# Mutating a nanobody against a bacterial thioesterase domain-containing protein

The target is a thioesterase domain-containing protein from bacteria.

Target sequence: MPEFKFSIPMKVRIDDLNYGNHVGYQIYLVYFQQARIAYLAQFGFSEMNINGYGMIISEANCRYKQELFFGDDIIIECRVSELKSKLFIMDYRIMKAAKICALGFTANMCFDYSKKRAVSLPHDFIRLIQEFEGIENK

Starting nanobody, numbered sequentially along its chain: QVQLQESGGGLVQAGGSLRLSCAASGSSISTNNVGWYRQAPGKEREFVAAILQGGITFYADSVKGRFTISRDNAKNTVYLQMNSLKPEDTAVYYCAVLIFYNGVNIYWGQGTQVTVSS

Co-folded model of the target and the binder:
Amino acid sequence: MPEFKFSIPMKVRIDDLNYGNHVGYQIYLVYFQQARIAYLAQFGFSEMNINGYGMIISEANCRYKQELFFGDDIIIECRVSELKSKLFIMDYRIMKAAKICALGFTANMCFDYSKKRAVSLPHDFIRLIQEFEGIENK
Amino acid sequence: QVQLQESGGGLVQAGGSLRLSCAASGSSISTNNVGWYRQAPGKEREFVAAILQGGITFYADSVKGRFTISRDNAKNTVYLQMNSLKPEDTAVYYCAVLIFYNGVNIYWGQGTQVTVSS
């Protein structure tokens, strides 16, 4: 299993449910986003400010393993698994007790909103992520 | 409710040192991330340093090598040792506790003024 050094706990809220009384499939992506926001906040970053640039998602993936229900206590784990020139890949895992409820990833691009284009990942961002995750230079 | 109180700010000449303290109540700093931020007049609040719940520390490039963040869990207090101070370090310094539950919640202190004269 991949190593996850960062996670956040969450409790499933009534607003997360669909008509079938389980968490809607799209809400898992919201859970991924909440973990990503918290992950970035560890280093003083946000989705709107990574050394002066924002970010956008170019790809999102979720594989559903178990349904989630109102009041469930879950753990959302995330990590950066790859650092590329203009994007970083984050992996996610949602756990309920010992069971995997979902797996997924996002491809996240550092983005200049004023020029509406992707930019290279800032050096300080790369350095901090490499230091935290133990990823060597590529 | 987490409450944070900064202290140790003041006026200091360039090249001098100050030690800021952030005393926490309502939550343990040993189980949470704690950071220092600063805001100069007319500027956005910016990250200075953080100590993560596992004890790993991170610094903004502008302060790395000059500032040291540390934690005393018994006193529930985080410190920022600021050495070789420069006029550009002049700002209100805030500590913050980051609590990761249903996202991220950030609890701010009221701030302490640091003024570095040339």

However plausible they look, the structures and binding effects here are all computed, not measured.

## The CDR2 surface

Problem: What does F58L, in the nanobody's CDR2, do to binding?

Solution: The mutant is predicted to bind far better and becomes the parent sequence. Phe58 rests against the target's helical residues Phe43, Leu128, Glu131 and Phe132, and Leu58 keeps all but Phe132. Meanwhile, binder Ile56 takes up Phe132, and binder Asn33 gains a hydrogen bond to target Gln42. The smaller hydrophobic side chain may let its neighbours settle closer.

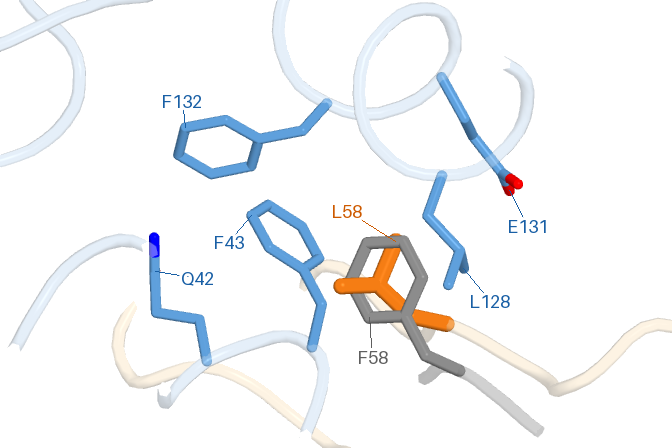
F58L, with the old side chain gray, the new one orange, and target Gln42, Phe43, Leu128, Glu131 and Phe132 blue. Dashes in these pictures mark polar contacts in a single prediction; the description keeps to bonds found in a majority of the models.

## Along the CDR3 loop

Problem: How does an acidic side chain fare in CDR3, with Y101E?

Solution: Predicted binding is weaker, so the parent sequence stays. Tyr101 lies against Pro9 on a target strand, whereas Glu101 only grazes it. Aromatic rings often stack well on proline, and glutamate probably offers too little flat surface.

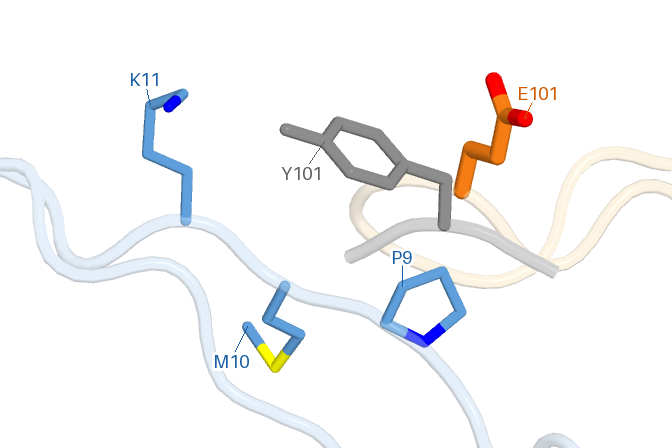
Y101E beside target Pro9, Met10 and Lys11.

Problem: What about a positive charge at that position, Y101R?

Solution: This is a large predicted loss. Arg101 makes no lasting contact with the target. Next door, binder Asn102 loses its hydrogen bonds to the backbone of target Pro9 and Lys11, along with its contact with Met10. The tyrosine may therefore help hold this stretch of loop in place.

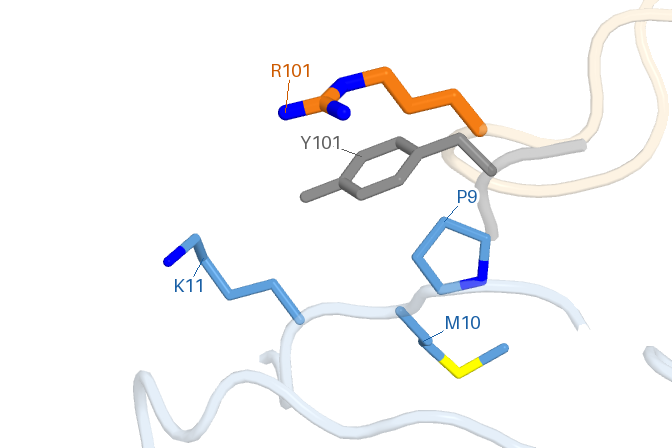
Y101R with target Pro9, Met10 and Lys11.

Problem: What happens when G103Y replaces a CDR3 glycine with a large ring?

Solution: Predicted binding is about the same, and the parent sequence keeps Gly103. Glycine skims target Ile8, Met10, Gln34 and Ala38, while Tyr103 hydrogen-bonds to target Arg13. Binder Phe100 gains contact with target Gln42, but binder Tyr37 loses target Gly44. These changes may cancel out.

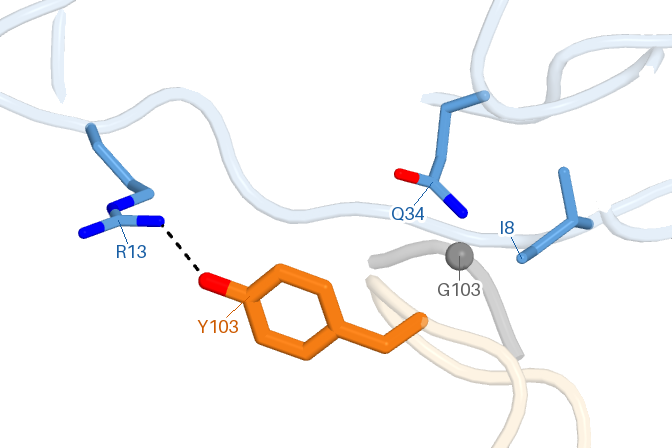
G103Y near target Ile8, Arg13 and Gln34.

Problem: How does Y101Q, which brings in a polar but neutral side chain, compare with the parent sequence?

Solution: It is expected to be a weaker binder. Gln101 hardly reaches target Pro9, where tyrosine sits snugly, and binder Asn102 loses contact with target Met10. Since a neutral replacement also falls short, the missing ring is a likelier common cause than charge.

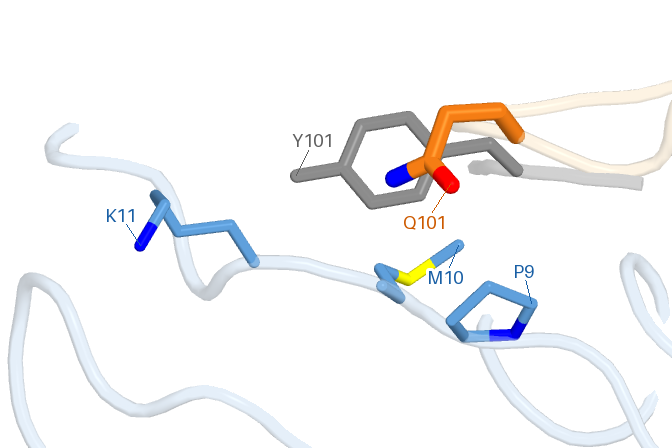
Y101Q alongside target Pro9, Met10 and Lys11.

Problem: V104I adds a single carbon to a CDR3 side chain. What follows?

Solution: The mutation is predicted to destabilize the complex greatly. Val104 fits against Ile37, Ala38 and Ala41 on a target helix, and Ile104 loses Ala41. Isoleucine's shape may sit awkwardly on this surface, though so modest a contact change does not fully explain the size of the effect.

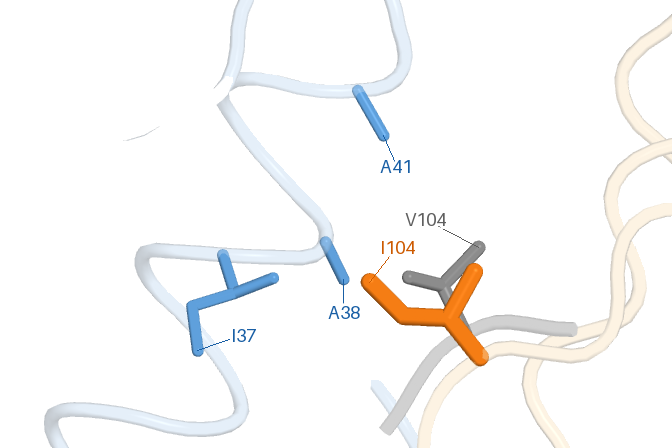
V104I against target Ile37, Ala38 and Ala41.

Problem: What comes of N102Y, trading an amide for an aromatic ring in CDR3?

Solution: The mutant is predicted to bind far worse. Asn102 makes a backbone-to-backbone hydrogen bond with target Pro9, rests on Met10 and hydrogen-bonds to the backbone of Lys11. Tyr102 gives all this up to lean on target Arg13. A compact polar residue seems better suited to pairing with the strand.

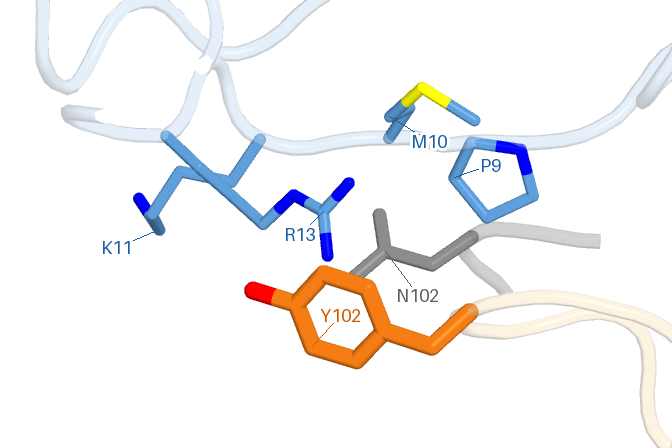
N102Y with target Pro9, Met10, Lys11 and Arg13.

Problem: How does swapping phenylalanine for leucine play out in CDR3, as F100L?

Solution: The result is a predicted loss. Phe100 spans target Phe6 and Ile8 on the strand and Ala38 on the helix, while Leu100 retains only Phe6. Binder Val104 also loses target Ala41. Bridging strand and helix probably takes the ring's full reach.

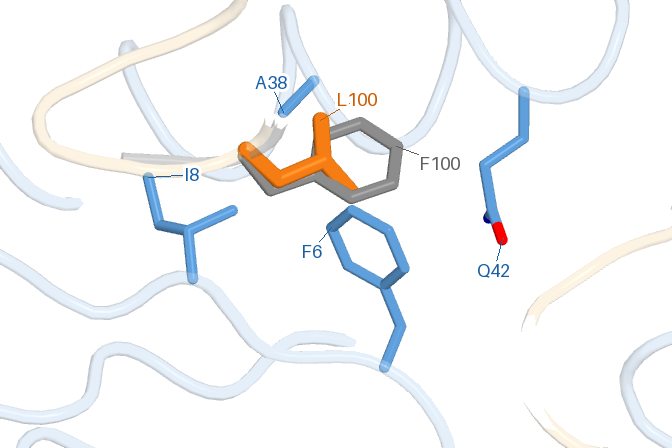
F100L among target Phe6, Ile8, Ala38 and Gln42.

## Across the three CDRs

Problem: What is the effect of N33S, which shortens a polar side chain in CDR1?

Solution: Predicted binding is much weaker. Asn33 hydrogen-bonds to target Gln42, which Ser33 only brushes, probably because it is too short. In the binder's framework, Phe47 loses target Gly44 and Asp61 loses its hydrogen bond to target His123. New contacts form, from binder Leu52 to target Phe43 and from binder Gln53 to target Phe6 and the Ser7 backbone, suggesting that the nanobody shifts to a less favorable position.

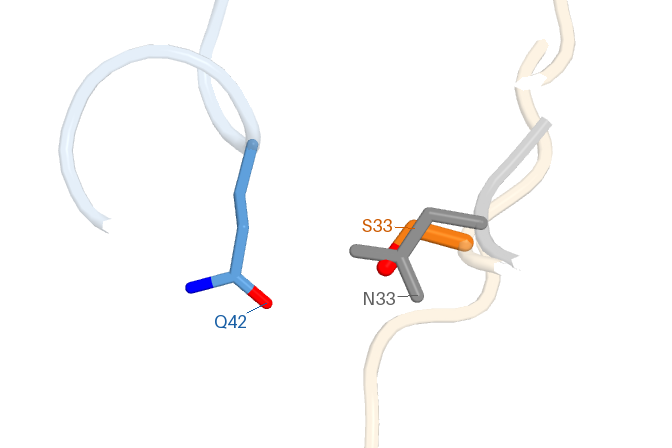
N33S next to target Gln42.

Problem: What does I56M, putting an unbranched side chain into CDR2, change?

Solution: This mutant is expected to be a stronger binder, and I56M joins F58L in the parent sequence. Ile56 contacts target Phe132, and Met56 keeps that contact while extending to Glu131. Methionine's length and flexibility probably let it follow the helix surface further.

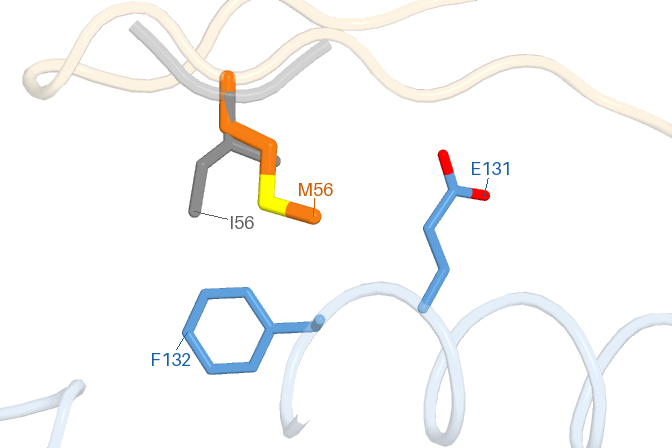
I56M beside target Glu131 and Phe132.

Problem: Back in CDR3, how does V104L fare?

Solution: Predicted binding is essentially unchanged, so Val104 stays. In this parent sequence, valine touches target Ala38 and Ala41, and leucine keeps them while adding Ile37. Leucine and isoleucine are the same size, so their different outcomes suggest that the position of the branch matters more than bulk.

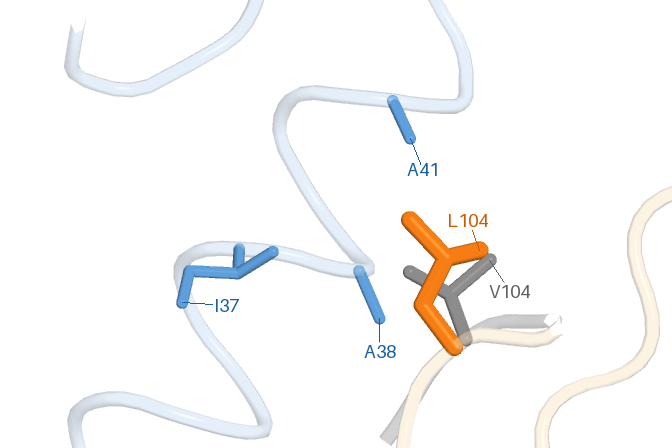
V104L against target Ile37, Ala38 and Ala41.

Problem: What if L52G removes a CDR2 side chain altogether?

Solution: The mutant is expected to be a much weaker binder. Leu52 sits against target Phe132, but with glycine the complex cannot be modelled reliably, so the new contacts are unknown. Lost hydrophobic surface and a floppier loop are both possible causes.

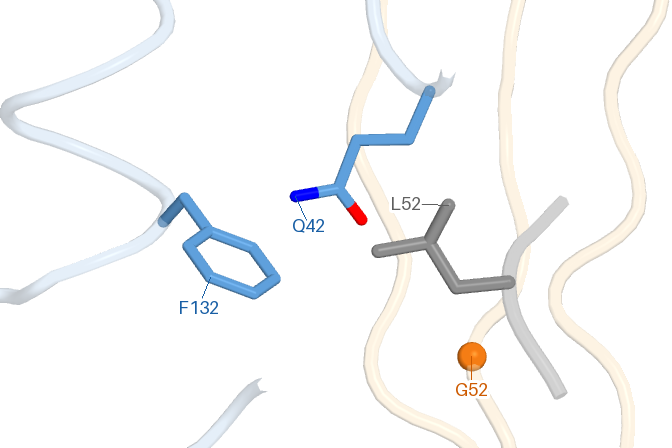
L52G with target Gln42 and Phe132.

Problem: What does trimming a CDR1 side chain with I29V do?

Solution: The mutant is predicted to bind about as well as the parent sequence, which keeps Ile29. Neither isoleucine nor valine makes a persistent contact with the target, which likely explains the indifference.

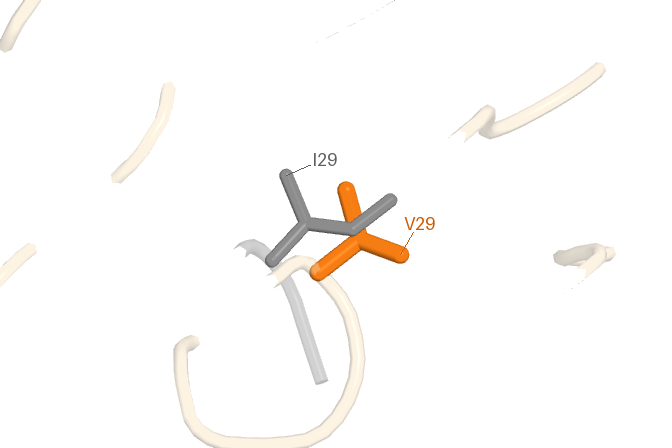
I29V, with no target residue near enough to be drawn.

## CDR2 and CDR3 revisited

Problem: How does L52N, a polar replacement of similar size in CDR2, affect the complex?

Solution: It is predicted to destabilize the complex. Leucine's close contact with target Phe132 dwindles to a glancing one with asparagine. Together with the glycine mutant, this suggests that the target's ring needs a nonpolar partner here.

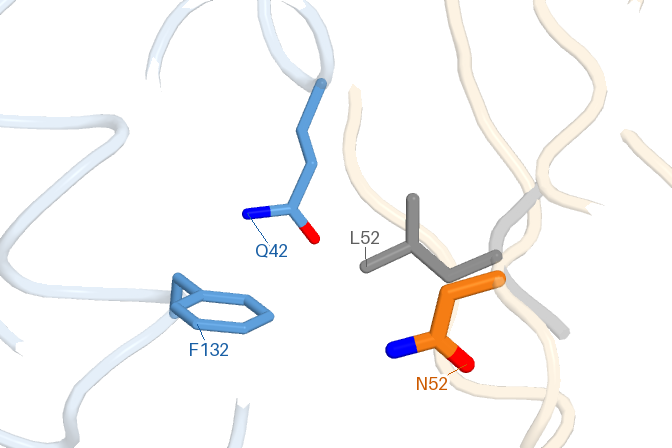
L52N near target Gln42 and Phe132.

Problem: What happens when M56Y places an aromatic ring in CDR2?

Solution: A large predicted loss follows. Met56 lies along target Glu131 and Phe132, while Tyr56 only skims target Lys5 and Phe132. Binder Phe100 and Val104 pick up target Gln42 and Ile37, respectively, without making up the difference. The rigid ring probably cannot follow the surface as methionine does.

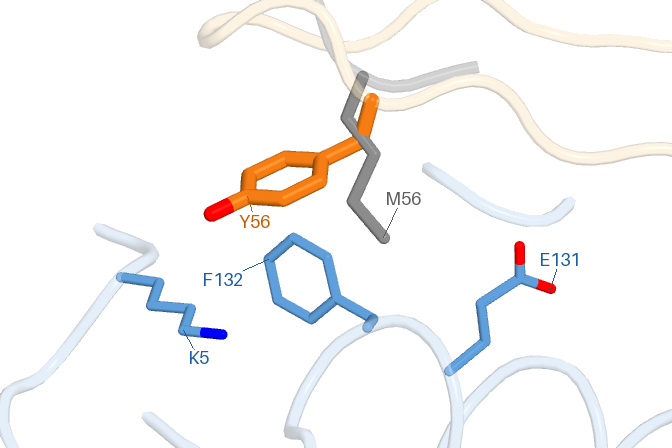
M56Y with target Lys5, Glu131 and Phe132.

Problem: How does a short acidic side chain do in CDR3, with Y101D?

Solution: The mutant is predicted to bind worse, and Tyr101 stays. Aspartate scarcely meets target Pro9, the tyrosine's partner, and binder Val104 trades target Ala41 for Ile37. As with the other replacements here, losing the ring against proline is the likely cause.

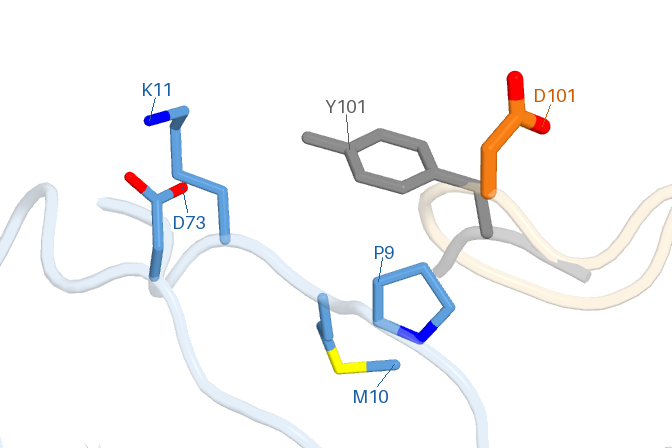
Y101D alongside target Pro9, Met10, Lys11 and Asp73.

## The whole interface

The best design carries F58L and I56M. Its interface is modelled with confidence, and it is predicted to bind far better than the starting nanobody.

Final sequence: QVQLQESGGGLVQAGGSLRLSCAASGSSISTNNVGWYRQAPGKEREFVAAILQGGMTLYADSVKGRFTISRDNAKNTVYLQMNSLKPEDTAVYYCAVLIFYNGVNIYWGQGTQVTVSS

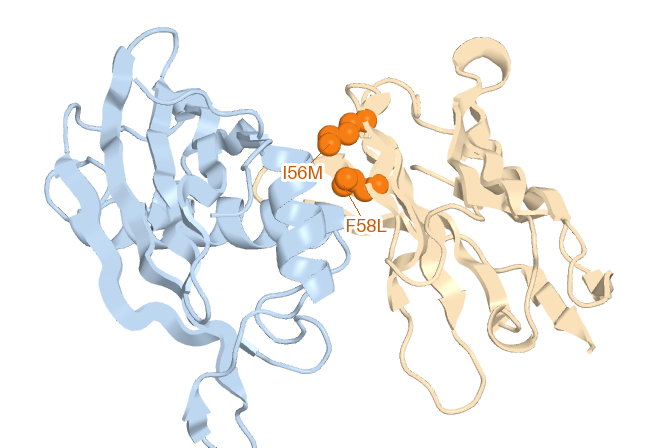
The final complex, with the target pale blue, the binder pale orange, and the mutated Leu58 and Met56 side chains as orange spheres.

Against the target's helical patch of Phe43, Leu128, Glu131 and Phe132, the predictions favor nonaromatic hydrophobic side chains in CDR2: Leu52, a flexible Met56, and Leu58. The rings tried at binder positions 56 and 58 fare less well, as do glycine and asparagine at 52.

Along the target's strand, they favor aromatic rings, with binder Phe100 linking target Phe6 and Ile8 to Ala38, and binder Tyr101 covering target Pro9. Binder Asn102 supplies hydrogen bonds to the strand's backbone, and binder Asn33 reaches target Gln42 on the nearby helix. Valine or leucine suits binder position 104, over target Ala38 and Ala41. The framework adds contacts that no mutant tests directly, including Phe47 against target Phe43 and Gly44, and salt bridges from Asp61 and Lys64 to target Arg127 and Glu131, respectively.

The predictions argue against replacing binder Tyr101 with charged or amide side chains, shrinking Phe100 or Asn33, enlarging Asn102 to tyrosine, or placing isoleucine at 104. Overall, they favor closely fitted hydrophobic shapes, supported by well-placed asparagine hydrogen bonds.